Scientist: What surface of the target does this nanobody cover?

Colleague: A patch of helices, strands and loops on a short chain dehydrogenase from Bacillaceae, mixing charged and nonpolar side chains. Every structure and binding verdict here is computed, not measured.

Scientist: We number sequentially along each chain, without an antibody scheme.

The target is: MRKVAIVTGGVSGIGKAICKELVGRHVFVIIADINEHDGRLLEAELNKDTSNARFVELNVIDFENVEHVISNVYEEFQRLDYLFNNAGIAMYGEIYDMTIDN

The starting nanobody is: QVQLQESGGGLVQAGGSLRLSCAASGSIISLAWITWYRQAPGKQREWVATMIPDGSTSYASSVEGRFTLSRDNAKNTVYLQMNSLKPEDTAVYYCNLAYRFDSYWGQGTQVTVSS

Predicted complex (target, then binder):
């Protein structure tokens, strides 16, 4: 089964470049950002020929939003292999531990 | 395999209304991410609106307040109600359905708004 990554701050700058690199390596990318307009455009771009990405709205300072996004990725894909914390997830609570599946 | 069929497009005068439908085979609509995009001739594809599995909706600023997403899970159909249409809304409208590693597109339905 295809590997799954979350990229925080994935819509612009370094995060966008990470998303494109991961797609080039055939990793399914969760583009996690607060900018929905540009996030949906990037999602459509990366999915032009085949399914490669999903945009999800994420405010990295909202710990409940972060937990829900991570939990929903697990529930939908049954895996989460990488977390690129480009935007810096840190608020009250613990950083979520990630398990890498083969 | 999910099949998508858009319908409800047509020719309408400015200020008018249309309701687009995106019907899916199978009972997947309540589990999926549903996005409408549109593309006018010679222009880039534009995001219009998205409904996520929990039923929450979001809209591009150009259509917010005029367009409304809804769904009927029993009919496996999502609707895009388009009110107060403007000539700038003229485009082919595409429905995209995403579920897990899969993404499905309809063929598109033409909306033409005359002034």
């Amino acid at each position: 089964m295809r590997k799954v990554a979350i990229v925080t701050g994935g819509v612009s700058g370094i995060g966008k470049a990470i998303c494109k690199e991961l797609v080039g390596r055939h990793v399914f990318v969760i583009i996690a950002d607060i900018n929905e307009h540009d996030g949906r455009l990037l999602e459509a771009e990366l999915n032009k020929d085949t399914s490669n990405a999903r945009f999800v709205e994420l405010n990295v300072i909202d710990f409940e939003n972060v937990e829900h996004v991570i939990s929903n990725v697990y529930e939908e894909f049954q895996r989460l292999d990488y977390l690129f914390n480009n935007a810096g997830i840190a608020m009250y609570g613990e950083i979520y531990d990630m398990t890498i599946d083969n | 395999q999910v099949q998508l069929q858009e319908s409800g497009g047509g020719l309408v005068q400015a200020g008018g209304s249309l309701r687009l439908s995106c019907a899916a085979s199978g009972s997947i609509i309540s589990l999926a991410w549903i996005t409408w995009y549109r593309q006018a001739p010679g222009k880039q594809r534009e995001w219009v609106a998205t409904m996520i599995p929990d039923g929450s909706t979001s809209y591009a600023s150009s259509v917010e307040g005029r367009f409304t997403l809804s769904r009927d899970n029993a009919k496996n159909t999502v609707y895009l109600q388009m009110n107060s249409l403007k000539p700038e809304d003229t485009a082919v409208y595409y429905c995209n359905l995403a579920y897990r590693f899969d993404s499905y597109w309809g063929q598109g339905t033409q909306v033409t708004v005359s002034s």

The first round makes W33Q and F101Q in the binder. W33, in CDR1, rests against target R40, R54 and V56; F101, in CDR3, against target R2, V4, F28 and F77. Does the variant retain less predicted affinity?

Colleague: Yes, far less. Q33 hydrogen-bonds to target R40, while Q101 still meets target F28 and F77 and bonds to the backbone of R2. Here the new bonds apparently don't repay the lost aromatic packing.

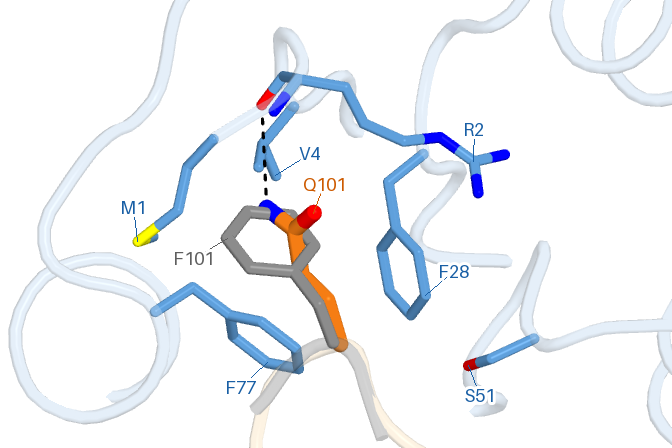
F101Q near target R2, F28 and F77, with the old side chain gray, the new one orange and target residues blue. Only one of the repeated predictions is pictured each time, with dashes for its possible hydrogen bonds; the text follows the consensus of the predictions, so the two can differ.

Scientist: Next, W33N replaces that tryptophan, and A98G trims a CDR3 alanine that grazes target R54. True or false: predicted binding stays about equal?

Colleague: False; it is far worse. No reliable pose emerges, so new contacts are unknown. Asparagine may cover too little of the tryptophan's footprint, and glycine may loosen the loop.

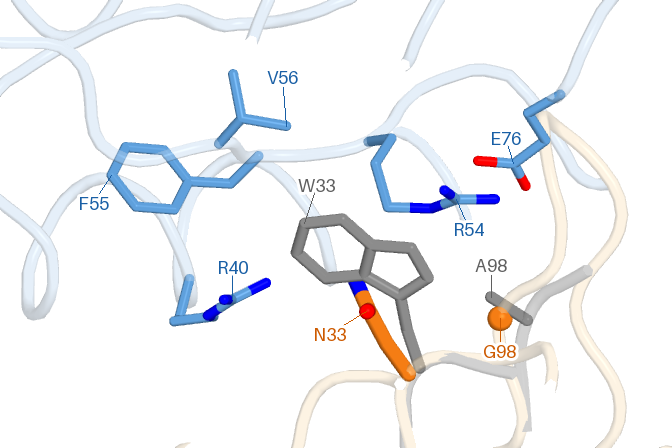
W33N and A98G overlaid on the earlier pose, near target R40, R54 and V56.

Scientist: Is W33Q alone beneficial, replacing the ring beside target R40, R54 and V56?

Colleague: No, it is predicted to be very detrimental, and the binder can't be placed with confidence. This substitution suffices to undermine the starting design, perhaps because that design leans on the ring's packing.

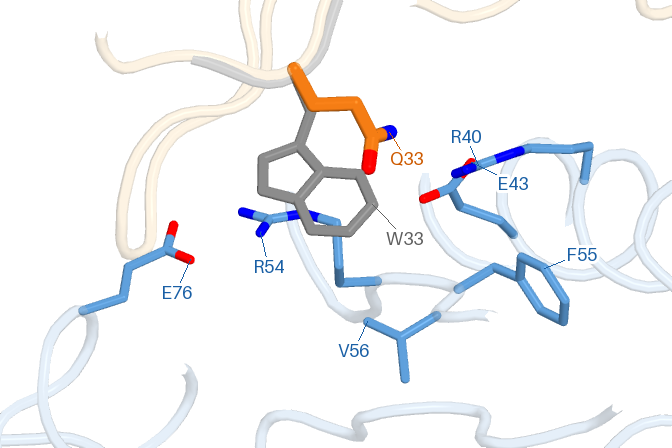
W33Q overlaid on the earlier pose, near target R40, E43 and R54.

Scientist: S58, in the binder's CDR2, hydrogen-bonds to target E36. Should S58D go into affinity maturation?

Colleague: No; it seems to undermine modelled binding badly. The pose is uncertain, but aspartate would bring a negative charge near a glutamate, so repulsion is plausible.

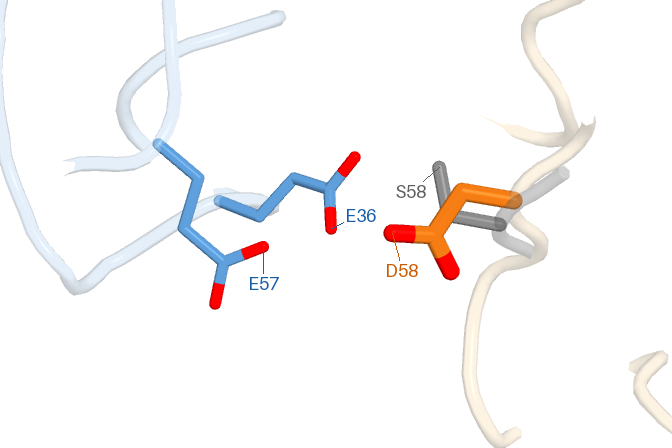
S58D with target E36 and E57.

Scientist: W33N now comes with R100G. Binder R100 lies against target E76, bonds to its backbone, and uses its own backbone to bond to target R54 and E76. Is the pair likely to strengthen binding?

Colleague: No, much weaker binding is predicted. Without a dependable pose I can't divide the blame, though both variants carrying W33N fare poorly.

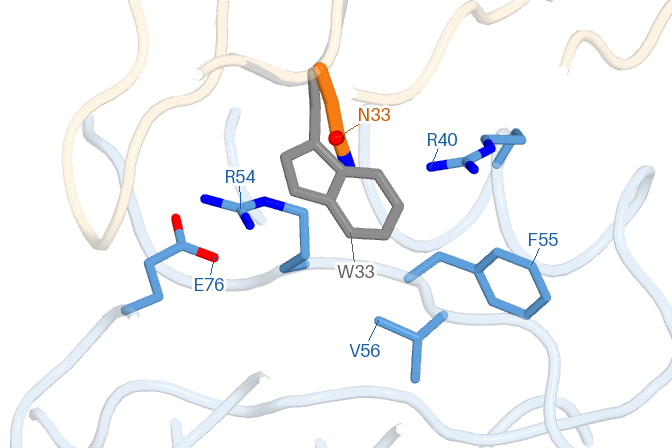
W33N overlaid on the earlier pose, near target R40, R54 and V56.

Scientist: R100L and F101L put leucines where CDR3 meets target E76, F28 and F77. Is less affinity expected?

Colleague: Yes, much less, with no trustworthy placement. Leucine is nonpolar but lacks phenylalanine's flat face, so hydrophobicity alone may not suffice. Either substitution could be responsible.

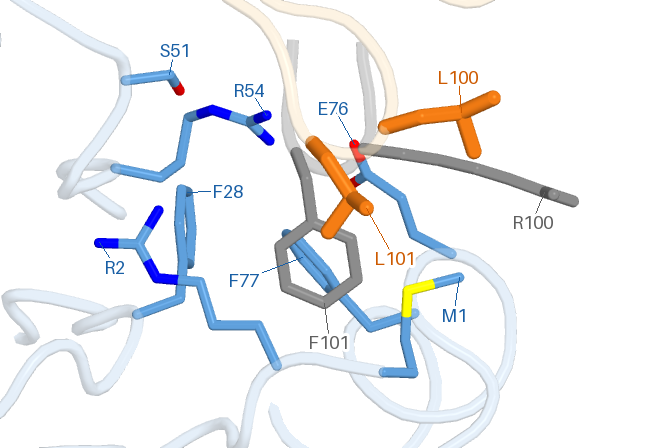
R100L and F101L overlaid on the earlier pose, near target F28, E76 and F77.

Scientist: T50, in the binder's CDR2, touches and hydrogen-bonds to target R40. Suppose I claim T50K leaves predicted binding about the same.

Colleague: The prediction says false: it binds far worse. The geometry is unresolved, but a long, positive lysine could crowd and repel that arginine.

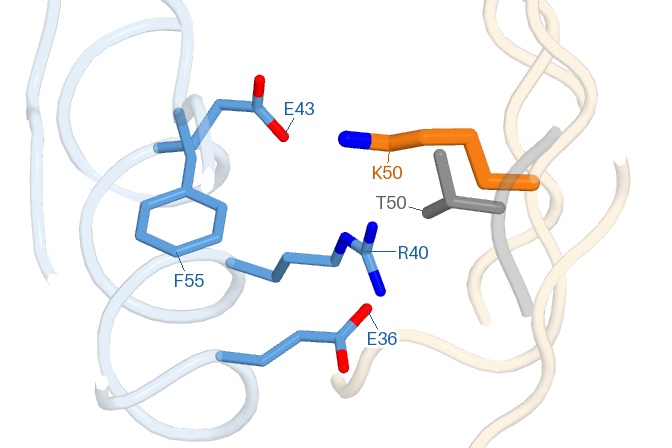
T50K with target E36, R40 and E43.

Scientist: Can A98G with F101H be regarded as beneficial? The alanine skims target R54, and the phenylalanine sits against target F28 and F77.

Colleague: No, the pair is computed to be strongly detrimental. No clear binding mode appears. A looser loop carrying a smaller ring might fit poorly, but the effects aren't separated.

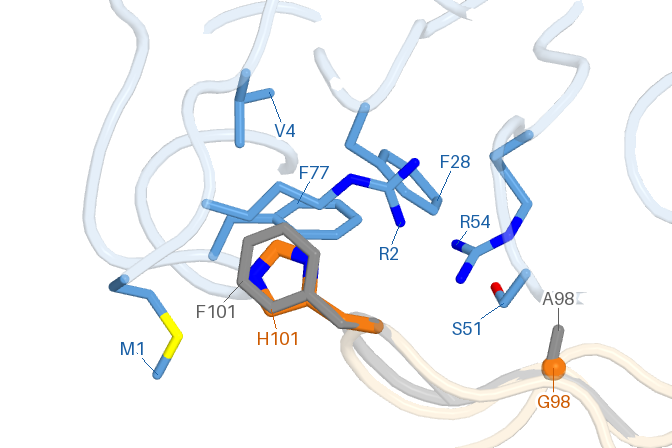
A98G and F101H overlaid on the earlier pose, near target F28, R54 and F77.

Scientist: S58F replaces the serine bonded to target E36, and A98N the alanine near target R54. Should we carry them forward?

Colleague: No; predicted binding falls sharply, and the pose is unreliable. Phenylalanine can't supply serine's side-chain hydrogen bond, and both substitutions add bulk where room may be limited.

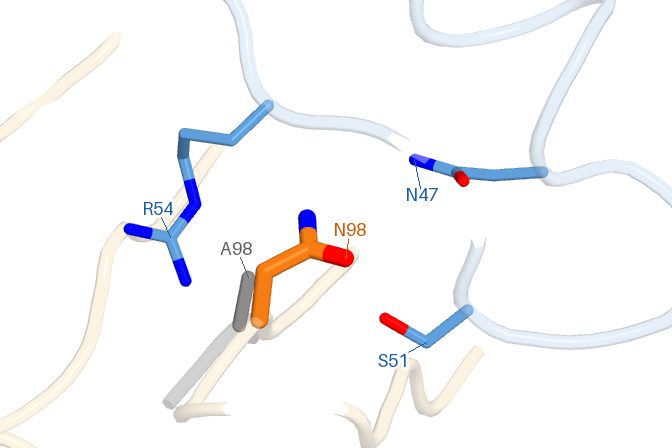
A98N with target N47, S51 and R54.

Scientist: T50L and R100H change the residues touching target R40 and E76, respectively. Is stronger binding likely?

Colleague: No, it is expected to be far weaker. The new contacts can't be read with confidence. Losing threonine's hydroxyl beside target R40 could matter, as could the histidine.

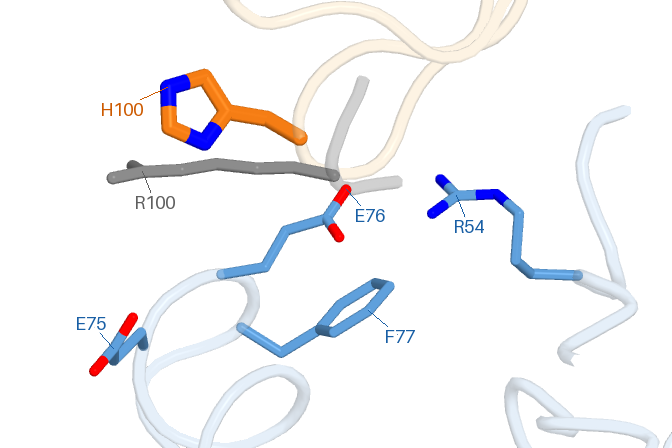
R100H overlaid on the earlier pose, near target R54, E76 and F77.

Scientist: T50D changes that same partner of target R40, while F101Y adds a hydroxyl to the ring beside target F28. Does this variant hold less affinity?

Colleague: Yes, far less in the prediction, with no convincing pose. Aspartate could in principle pair with arginine, but the geometry may not suit it, or the tyrosine may not fit.

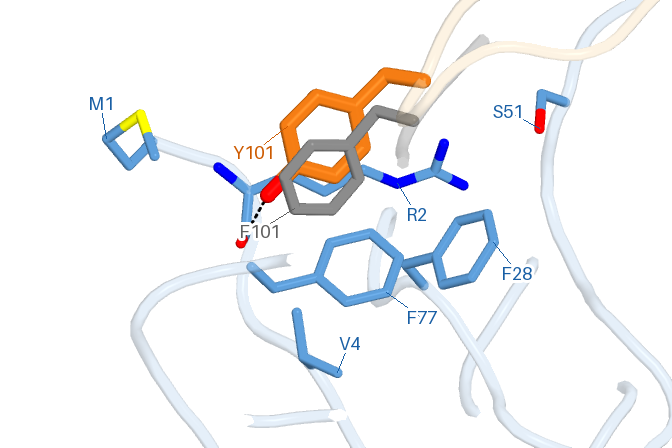
F101Y with target R2, V4, F28 and F77.

Scientist: R100P and F101L alter the stretch touching target R54, E76 and F77. Predicted binding is about equal: true or false?

Colleague: False; it is much worse, and placement is doubtful. Proline lacks a backbone amide hydrogen and restricts the loop, which might disrupt position 100's backbone bonds. The leucine may contribute too.

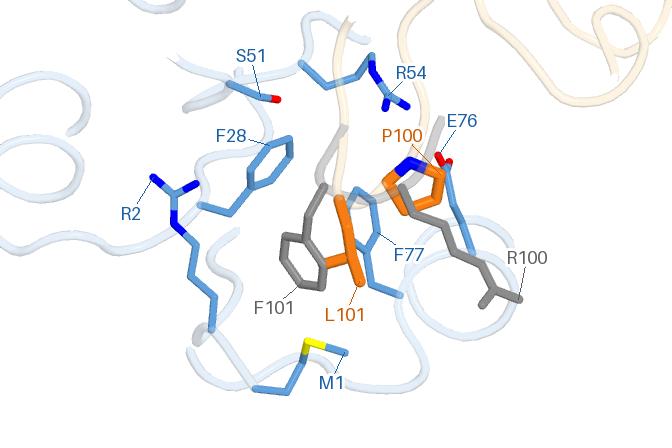
R100P and F101L overlaid on the earlier pose, near target R54, E76 and F77.

Scientist: This round combines D54G and R100G. The binder's D54, in CDR2, has no steady target contact; its R100 engages target R54 and E76. Are they beneficial?

Colleague: Yes, predicted binding improves, and this variant replaces the start as the current lead. G100 keeps both backbone bonds, so those don't need arginine's side chain. Binder Y99 now leans on target E76, while binder W33 stops packing against target R40. The glycines may let the loops settle differently, though neither earns the credit alone.

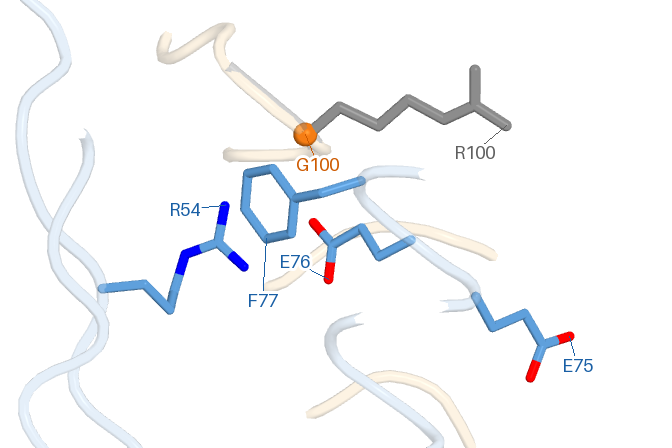
R100G with target R54, E76 and F77.

Scientist: In the current lead, W33 touches target R54 and V56 and bonds to E76, while binder A98 brushes target R54. Should W33K and A98Q go into maturation?

Colleague: No; they seem to damage computed binding severely. There is no settled pose, but lysine near the target's arginines could be repelled, and glutamine may be too large at 98.

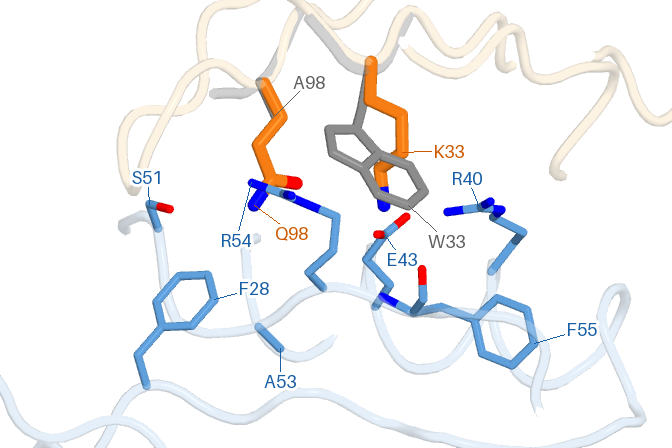
W33K and A98Q overlaid on the earlier pose, near target R40, E43 and R54.

Scientist: Y99F removes a hydroxyl from the ring against target E76, and F101G removes the side chain against target F28 and F77. Are they likely to tighten binding?

Colleague: No, the prediction is far weaker, with the arrangement uncertain. Glycine would probably leave that nonpolar patch uncovered; Y99F's share is unknown.

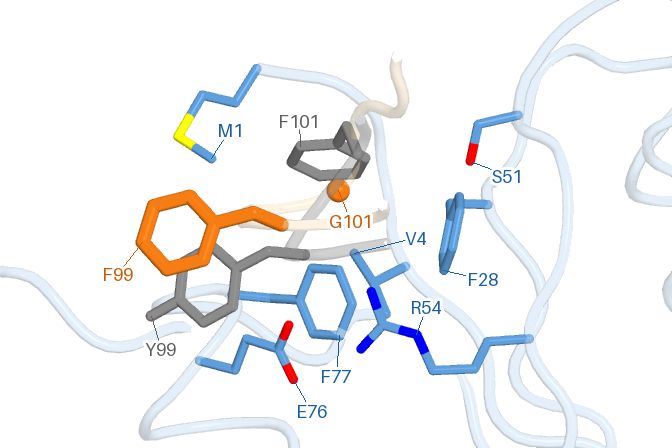
Y99F and F101G with target F28, E76 and F77.

Scientist: T50Y and F101W enlarge the residues facing target R40 and that same patch. Does less affinity remain than in the current lead?

Colleague: Yes, much less is predicted. No firm pose shows why, but either large ring could crowd its site.

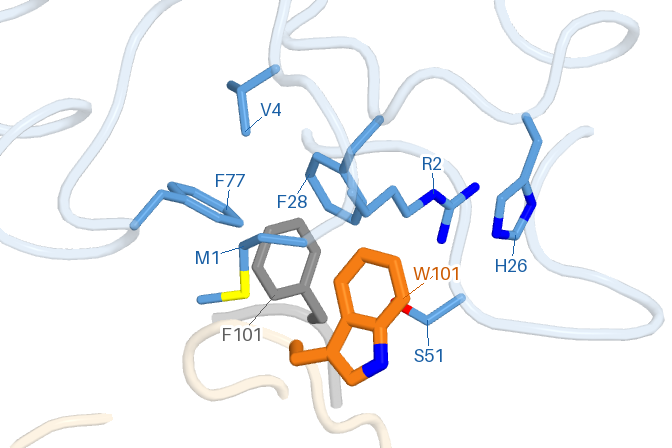
F101W overlaid on the earlier pose, near target V4, F28 and F77.

Scientist: W33Q and F101Q return, now on the current lead, replacing the rings against target R54 and V56, and F28 and F77. My claim is that predicted binding stays about equal.

Colleague: False; it is better, and this becomes the current lead. Q33 hydrogen-bonds to target R40 and E43. Q101 lies against target M1, F28 and F77, bonds to both backbone and side chain of target R2, and keeps a backbone bond to target S51. This pair fares far worse in the first round, so the background matters: D54G and R100G may let the glutamines reach additional partners.

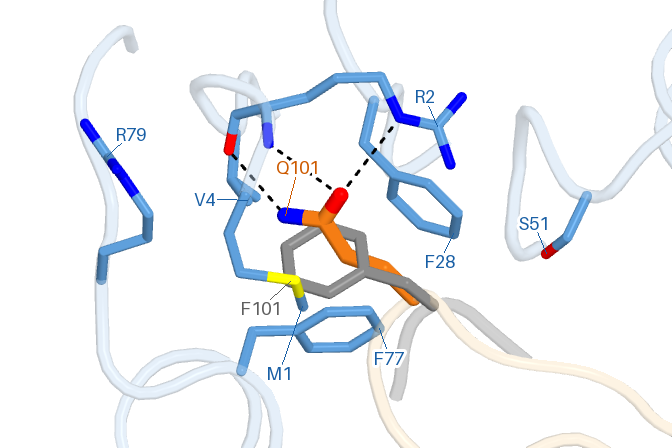
F101Q with target M1, R2, F28 and F77.

Scientist: Binder A32, in CDR1, makes no lasting contact with the target. Can A32S count as beneficial?

Colleague: Yes, it improves predicted binding and joins the current lead. S32 has no steady contact either. Elsewhere, binder Y37 gains packing against target R40, and binder Y99 loses its contact with target E76. The effect may be indirect; the contacts don't clearly explain it.

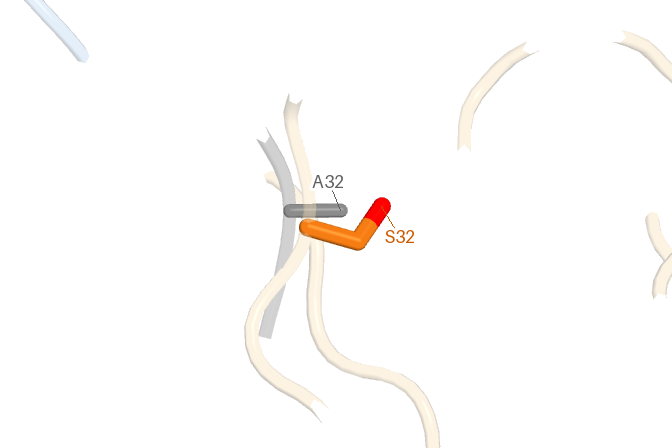
A32S, with no target residue close enough to draw.

Scientist: Binder A98 now rests against target R54. Should A98L be taken forward?

Colleague: No; modelled binding drops steeply. L98 still touches target R54, but binder Y37 loses its packing against target R40, and binder S103 its backbone bond to target S51. The extra bulk may wedge the surfaces apart.

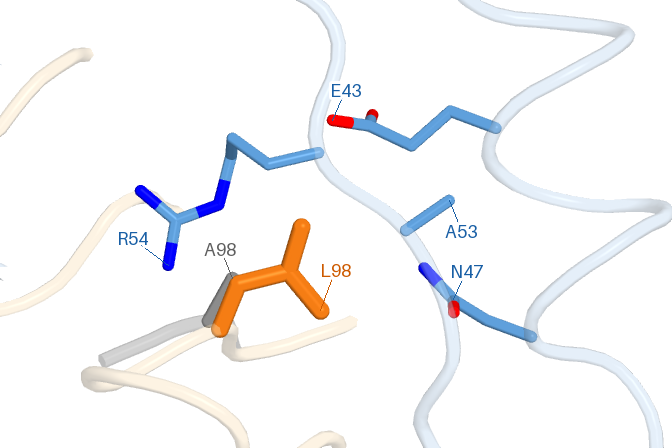
A98L with target E43, N47 and R54.

Scientist: Which design is best overall?

Colleague: The one carrying A32S, W33Q, D54G, R100G and F101Q. It is predicted to bind far better than the start, with a confidently modelled interface.

Its sequence is: QVQLQESGGGLVQAGGSLRLSCAASGSIISLSQITWYRQAPGKQREWVATMIPGGSTSYASSVEGRFTLSRDNAKNTVYLQMNSLKPEDTAVYYCNLAYGQDSYWGQGTQVTVSS

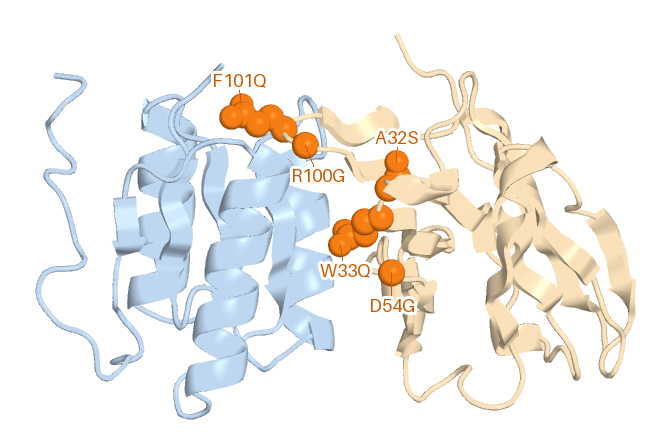
The final complex, with the target pale blue, the binder pale orange and side chains that differ from the start as orange spheres.

Scientist: So what does this target want from a binder?

Colleague: The predictions favor neutral hydrogen-bonding side chains along its charged helix: binder Q33 for target R40 and E43, T50 for target R40, and S58 for target E36. The binder's framework aromatics Y37, W47 and W105 cover that helix too, though no round varies them.

In CDR3, they favor a small alanine at 98, a backbone at 100 free to bond to target R54 and E76, and a glutamine at 101 that covers target F28 and F77 while bonding to R2. The glutamines at 33 and 101 are favored as a pair, and only with the glycines at binder 54 and 100 in place. Serine at 32 seems to help indirectly.

They disfavor bulk at 98 and like charges facing target E36 or R40. Large side chains at 50, proline at 100 and glycine at 101 also look worth avoiding, though that evidence comes mostly from paired substitutions.